Engineer: What surface of the target does the binder cover?

Analyst: A largely hydrophobic helical stretch and the neighbouring strands and loops, bordered by arginines, on a protein of the polyketide cyclase / dehydrase and lipid transport family. All structures and outcomes here are computed, not measured.

Engineer: The target sequence is: MTPIVSTFEVARPPHEVYAYLTDPTRFPEWQPDVARVRVEAGRPAGVGSRFATTRRIGRIEHTTTQEVTRSDPPHGWAARGVDGPFRPGATVTVEPIDGGGSRVTVALEFEGSGIGRLLPLEVIGRMAARSAPRSYQNLRRLLERDT

The starting 64-residue minibinder is: MKRATFTFDVENDAGEERIIEITLDRPDSIPESDVRSFAQILAFYEYEFGDPDPVAEFQRRLAR

Modelled complex:
């Protein structure tokens, strides 16, 4: 499946942007469709950390678990789905830009496992591409609020 | 193949409810709960985009 790639700028230093953007417990603050996140206890921070993300679709909640596969603050982060037939994943890159800000690239990729390969994953990609800009706009507003 | 009917109740900000019903034939080897999860995603897509084609594609894939 082709990743859904977005690039945007935030007028904050890379370490601040990275820390907020990659903290799953903060996802509900800037992603409108995330109701809650639960980090799995007893796992290391960084690579190998797991978190369960509950998203609201209409009146129904759907939960997937992701595992962090890359953690290279303040620059690179990645997570992938590890349970169930539907496996969402994300890759994040944060780069410094002139003036002390950051350029953020987010690549979203969706995989099906077993029976999940029957799902037309391009549908999920189109829905994500429609909704993601609002999330990134929220993120920018929250981080730039004291700028 | 078994026929499964799924009903999804969606409510807008004004409190208006819309019932979306998806009927699919599934092989016995595929649990109804798995099909329901995907039907939910596809029904929401059809609701949001007014496009039933992905539901039809999913049915074709289930039948293979």
């Amino acid at each position: 499946m082709t990743p859904i790639v977005s690039t945007f700028e935030v007028a904050r230093p890379p370490h601040e942007v990275y820390a907020y953007l990659t903290d799953p417990t903060r996802f509900p603050e800037w992603q409108p469709d995330v109701a809650r996140v639960r980090v799995e206890a007893g796992r290391p921070a960084g690579v190998g950390s797991r978190f369960a993300t509950t998203r609201r679709i209409g009146r129904i909640e759907h939960t997937t678990t992701q595992e962090v596969t890359r953690s290279d603050p303040p620059h690179g982060w990645a997570a992938r789905g590890v349970d169930g037939p539907f496996r969402p994943g994300a890759t994040v890159t944060v780069e410094p830009i002139d003036g002390g800000g950051s350029r953020v690239t987010v690549a979203l990729e969706f995989e099906g496992s077993g029976i999940g390969r029957l799902l037309p994953l391009e549908v999920i990609g189109r829905m994500a591409a429609r909704s993601a800009p609002r999330s990134y706009q929220n993120l920018r507003r929250l981080l730039e609020r004291d700028t | 193949m078994k026929r499964a009917t799924f009903t999804f109740d969606v409510e807008n900000d004004a409190g208006e409810e819309r019932i979306i019903e998806i009927t699919l034939d599934r092989p016995d080897s595929i649990p109804e709960s798995d099909v329901r999860s995907f039907a939910q995603i596809l029904a929401f897509y059809e609701y949001e985009f007014g496009d039933p084609d992905p539901v039809a594609e999913f049915q074709r894939r289930l039948a293979r």

The first round is R36L+I41V, in the binder's first helix. R36 has no stable contact, while I41 rests against target I124. Is the predicted binder better or worse?

Analyst: Worse, so the start remains the current lead. No reliable pose emerges. Valine may be too short to reach target I124, but R36L could also contribute.

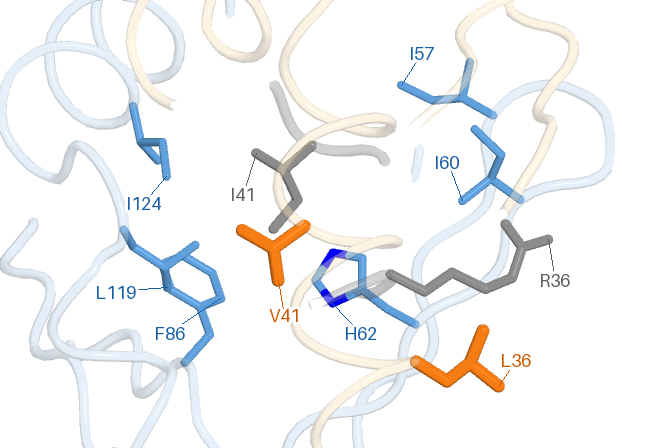
Binder changes I41V and R36L near target I57, I60, H62, F86, L119 and I124, with old side chains gray, new ones orange and target residues blue. Throughout, dashed lines are the polar contacts of just the one model drawn; some don't hold up in repeat predictions, and the text doesn't count them.

Engineer: In F44N+F58M, first-helix F44 touches target I57, G58 and M127, and second-helix F58 touches target L118 and P120. Would this hurt the modelled grip?

Analyst: Yes, predicted binding weakens greatly, and the placement is uncertain. Removing both aromatic rings together may cost too much hydrophobic contact.

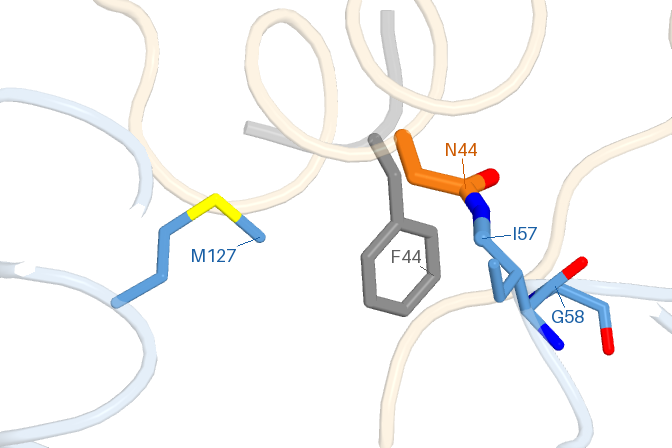
Binder change F44N beside target I57, G58 and M127.

Engineer: Binder L42, in the first helix, meets target L119, P120 and V123, while D51, in a loop, grazes target R126. With L42A+D51P, do we lose predicted affinity?

Analyst: Yes, it falls, with no dependable pose. Alanine probably leaves a hydrophobic gap, and proline may strain the loop.

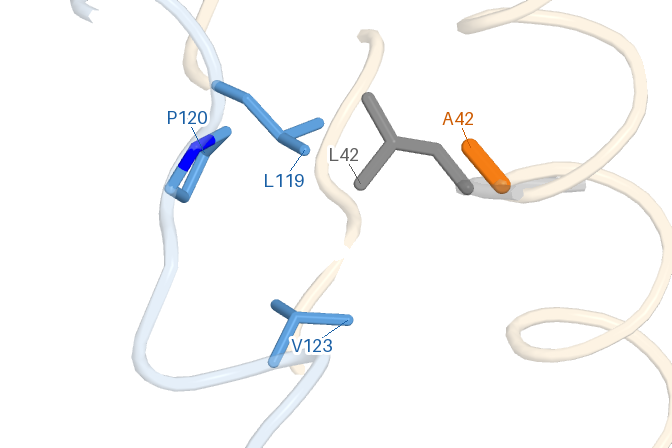
Binder change L42A, overlaid on the earlier pose, with target L119, P120 and V123.

Engineer: Next is Q40L+R61V. First-helix Q40 touches target I60; second-helix R61 lies against target L118 and P120 and hydrogen-bonds to the L119 backbone. Does this raise, lower or preserve predicted binding?

Analyst: It lowers it sharply. The new contacts are unresolved, but valine's side chain cannot make that hydrogen bond, which may matter.

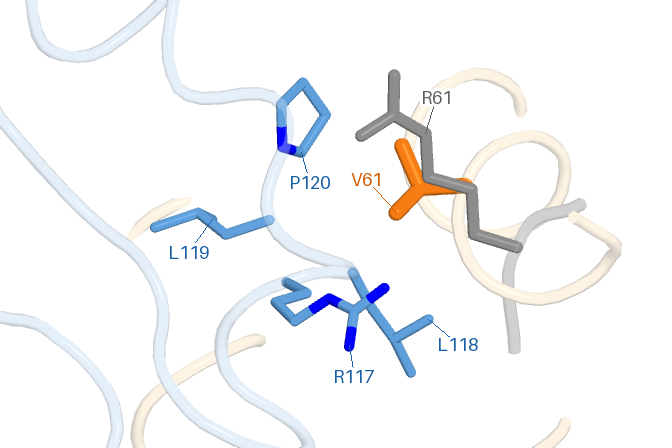
Binder change R61V, overlaid on the earlier pose, with target R117, L118, L119 and P120.

Engineer: Binder D25, in the second strand, and S37, in the first helix, lack stable contacts. Q40 touches target I60, and F44 touches target I57, G58 and M127. Is predicted binding preserved, improved or reduced following D25E+S37F+Q40E+F44N?

Analyst: Greatly improved, and this becomes the current lead. F37 now lies against target I60, H62 and F86. E40 keeps target I60, N44 keeps only I57, and E25 stays off the interface. Binder F38 trades target P85 and G116 for F86, and binder L42 loses target P120.

The new ring plausibly covers hydrophobic surface that serine cannot reach, though no change is isolated. F44N, earlier part of a losing pair, is evidently acceptable in this company.

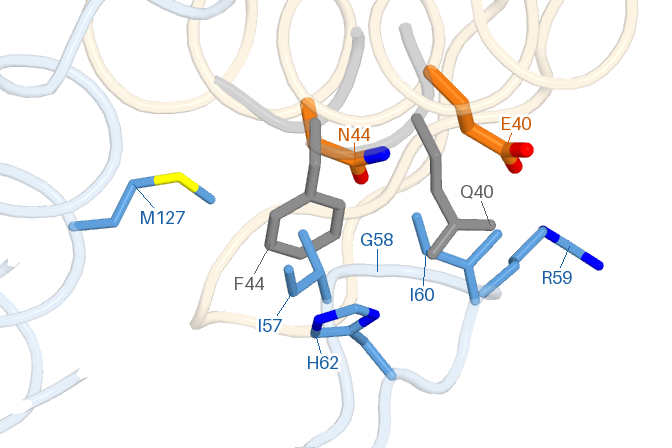
Binder changes F44N and Q40E with target I57, G58, R59, I60, H62 and M127.

Engineer: On that lead, first-helix E48 forms a salt bridge with target R130, and F58 touches target L118. Does E48Q+F58H make a better or worse predicted binder?

Analyst: A far worse one, without a trustworthy pose. Glutamine removes the charge and histidine is more polar than phenylalanine; either could be responsible.

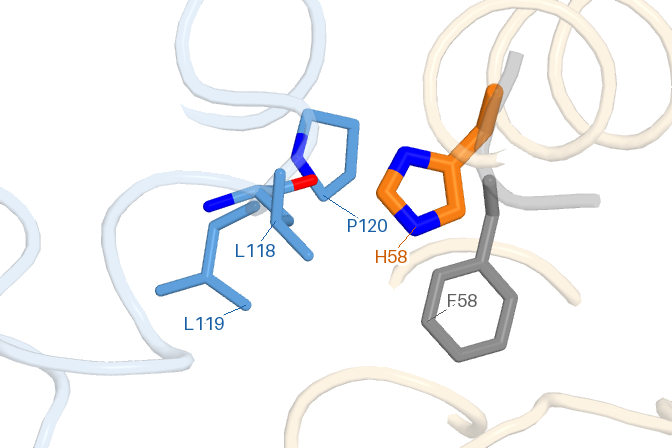
Binder change F58H beside target L118, L119 and P120.

Engineer: Binder loop residue I30 brushes target L118, and L42 sits against target L119 and V123. Would I30T+L42K hurt the modelled grip?

Analyst: Yes, severely, and the prediction settles on no clear arrangement. Burying lysine's charge against those hydrophobic residues is a likely cost.

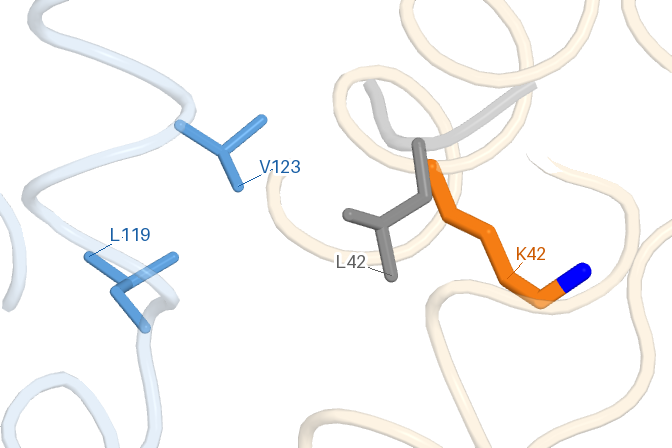
Binder change L42K beside target L119 and V123.

Engineer: Now E48G+R61F. E48 pairs with target R130, while R61 hydrogen-bonds to the target backbone at R117 and L119 and touches L118 and P120. Do we lose predicted affinity?

Analyst: Yes, it falls steeply, leaving the pose uncertain. Neither replacement can supply those polar interactions, and glycine may also loosen the helix.

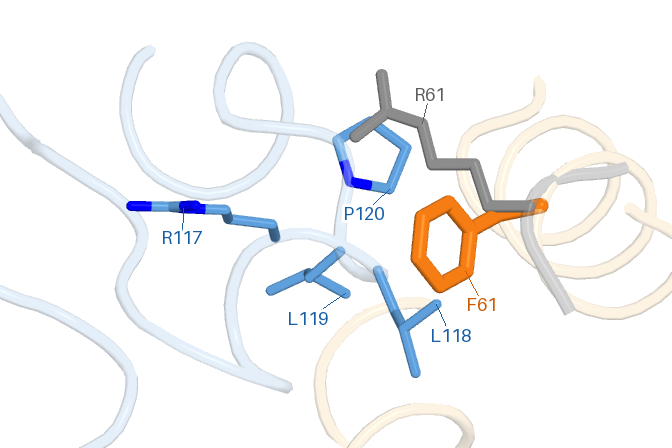
Binder change R61F, overlaid on the earlier pose, with target R117, L118, L119 and P120.

Engineer: Binder D9, in the first strand, touches target R59, and D13, in a loop, forms a salt bridge with target R134. Does D9Q+D13Y raise, lower or preserve predicted binding?

Analyst: It lowers it greatly. There is no reliable pose to inspect, but removing acids beside arginines probably spoils the charge match.

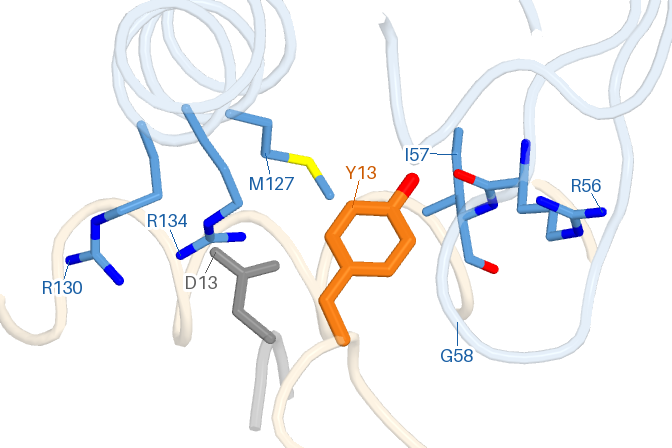
Binder change D13Y, overlaid on the earlier pose, with target R56, I57, G58, M127, R130 and R134.

Engineer: Binder E25 has no regular partner, while first-helix F38 nestles against target F86, I115, L118 and L119. Is predicted binding preserved, improved or reduced following E25T+F38R?

Analyst: Much reduced. T25 still has no partner, R38 touches target P85 and L119, and binder F37 loses target I60. A charged side chain seems poorly suited to this hydrophobic patch.

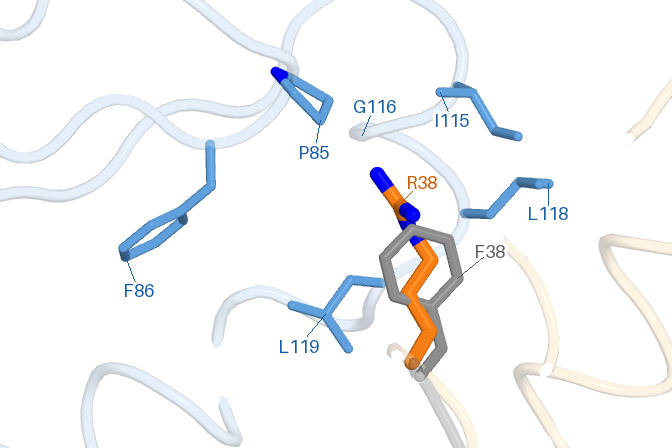
Binder change F38R with target P85, F86, I115, G116, L118 and L119.

Engineer: Consider E11L+F38V+E48H+F49D. First-strand E11 has no stable contact here, F38 covers that same patch, E48 pairs with target R130, and first-helix F49 touches target R126, M127 and R130. Is the predicted binder better or worse?

Analyst: Far worse, with no convincing placement. Lost aromatic surface and a lost salt bridge could both contribute.

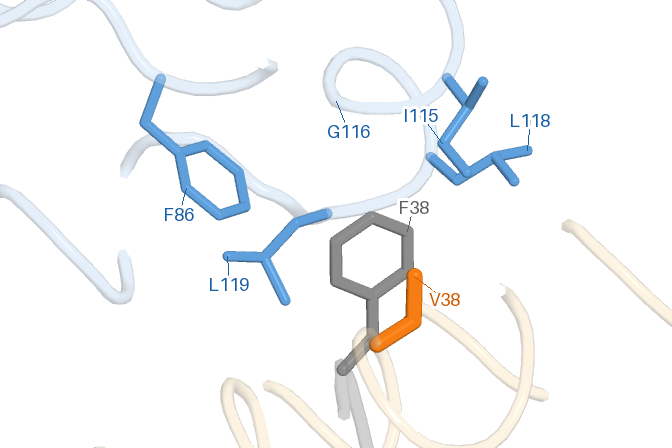
Binder change F38V, overlaid on the earlier pose, with target F86, I115, G116, L118 and L119.

Engineer: Binder L42 meets target L119 and V123, and F49 meets target R126, M127 and R130. Would L42E+F49E hurt the modelled grip?

Analyst: Yes, predicted binding weakens greatly, and the contacts are unresolved. Despite the nearby arginines, acids appear to be poor substitutes for this hydrophobic pair.

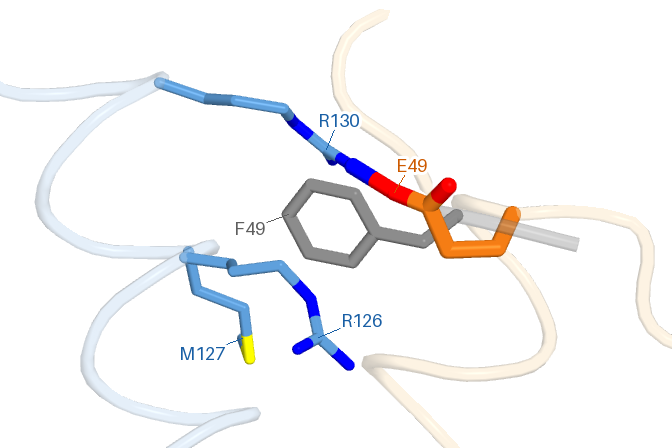
Binder change F49E beside target R126, M127 and R130.

Engineer: Binder F38 touches target F86, I115, L118 and L119, while second-helix D53 has no lasting contact. With F38L+D53A, do we lose predicted affinity?

Analyst: No, we gain it, and both changes enter the current lead. L38 keeps the same partners, A53 has none, and binder F37 loses target I60. The contacts don't explain the gain; leucine may fit more comfortably, or alanine may favor the helix.

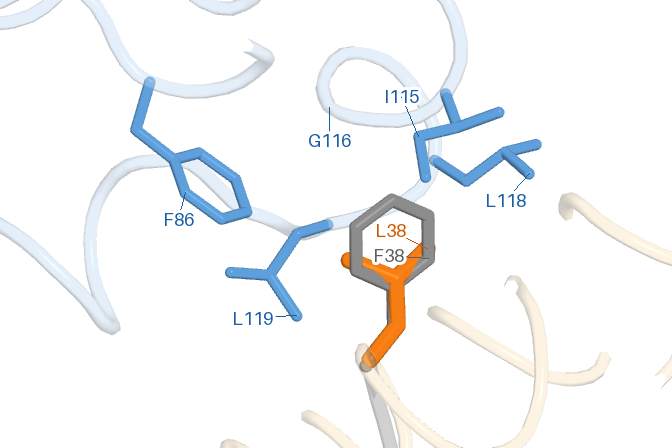
Binder change F38L with target F86, I115, G116, L118 and L119.

Engineer: Binder E40 touches target I60, and R61 still holds the target backbone at R117 and L119 while touching L118 and P120. Does E40I+R61M raise, lower or preserve predicted binding?

Analyst: It lowers it sharply. I40 touches target I57 and I60, but M61 keeps only target L118. Binder L38 trades target F86, L118 and L119 for G116, while binder F8 and I30 gain target I60 and I115, respectively. The added packing apparently cannot offset the lost hydrogen bonds and L38 contacts.

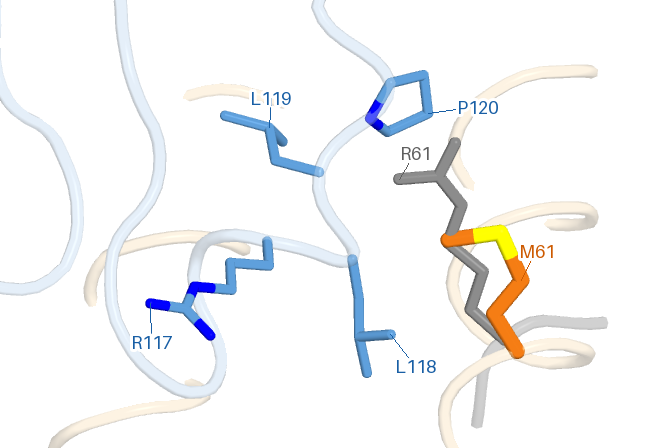
Binder change R61M beside target R117, L118, L119 and P120.

Engineer: Binder I30 skims target L118, and second-helix P54 rests on target V123. Is predicted binding preserved, improved or reduced following I30R+P54A?

Analyst: Greatly reduced. R30 only grazes target I115 and L118, as A54 does target P120 and V123. Binder F37 and L38 lose target F86, and L38 also loses L118. The changes may unsettle how the first helix sits.

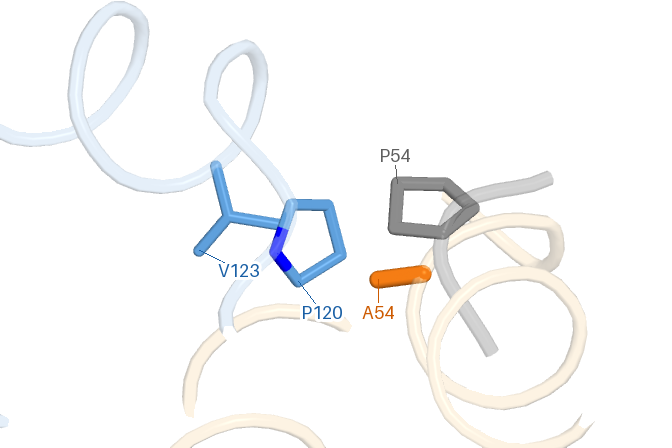
Binder change P54A beside target P120 and V123.

Engineer: Take E17D+E40A+L42F+F58I. Second-strand E17 has no stable partner here. E40 touches target I60, L42 touches target L119 and V123, and F58 touches target L118. Is the predicted binder better or worse?

Analyst: Far worse, with no dependable pose. Binder positions 42 and 58 stay hydrophobic, so shape may matter too, though the other changes cloud that inference.

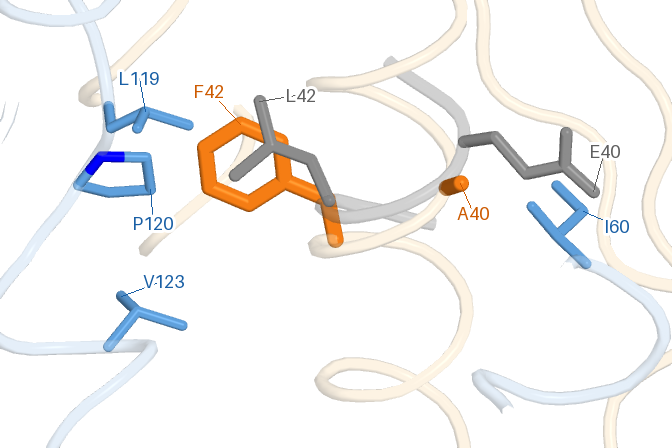
Binder changes L42F and E40A with target I60, L119, P120 and V123.

Engineer: Binder F49 covers target R126, M127 and R130, and R61 has its hydrogen bonds and packing along target R117 to P120. Would F49L+R61T hurt the modelled grip?

Analyst: Yes, predicted binding weakens greatly, and the binder shifts. L49 retains only target M127, and T61 only target L118. Binder F37 trades target H62 and F86 for P85, and binder L38 loses F86 too, although binder E11 and I30 settle against target R59 and L118, respectively. The smaller side chains probably anchor the helices less well.

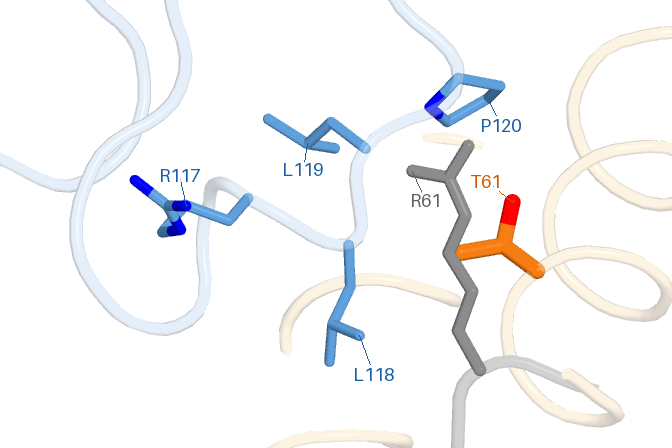
Binder change R61T beside target R117, L118, L119 and P120.

Engineer: Neither A4, in the binder's first strand, nor Y47, in its first helix, consistently touches the target. With A4V+Y47L, do we lose predicted affinity?

Analyst: No, we gain it, making this the current lead. Neither new residue has a stable target contact. Elsewhere, binder E11 gains a salt bridge with target R59, and binder I41 and F58 gain target L119, while F37 loses target F86 and R61 loses target P120. The benefit may be indirect, through the binder's own packing.

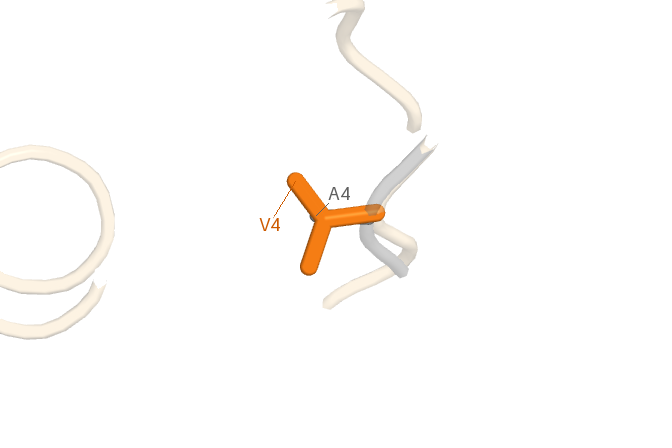
Binder change A4V, with no target residue close enough to be drawn.

Engineer: Which design is best overall?

Analyst: The one carrying A4V+D25E+S37F+F38L+Q40E+F44N+Y47L+D53A, predicted to bind far better than the start, with a confidently modelled interface. Its sequence is: MKRVTFTFDVENDAGEERIIEITLERPDSIPESDVRFLAEILANYELEFGDPAPVAEFQRRLAR

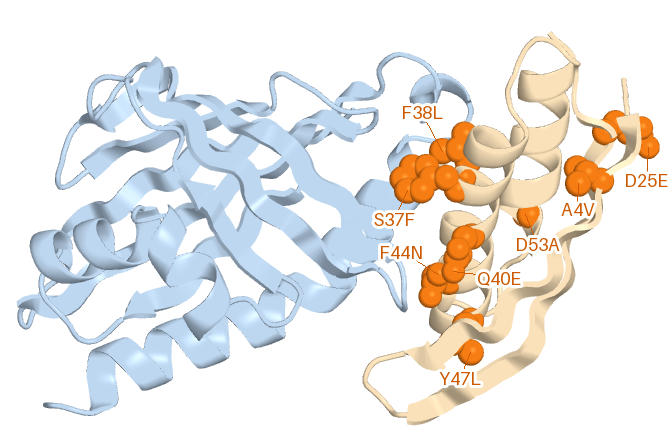
The whole final complex, with the target pale blue, the binder pale orange and side chains that differ from the start as orange spheres.

Engineer: What does this target want from a binder?

Analyst: The predictions favor a hydrophobic face on the binder's first helix: aromatic F37 against target I60 and H62, L38 against target F86, I115, L118 and L119, I41 against target F86 and L119, and L42 against target L119 and V123. The rings of binder Y45 and F49 cover target R126 and M127. On the second helix, P54 meets target V123, F58 meets target L118 and L119, and R61 supplies a long hydrogen-bond donor for the target backbone at R117 and L119.

Around that face they favor acids: binder D9, E11 and E17 for target R59, D13 for target R134, and E48 for target R130.

Because the changes come in groups, individual roles remain inferences. Still, the predictions argue against placing charges at binder positions 38, 42 or 49, stripping away the surrounding acids, or replacing L42, F58 or R61.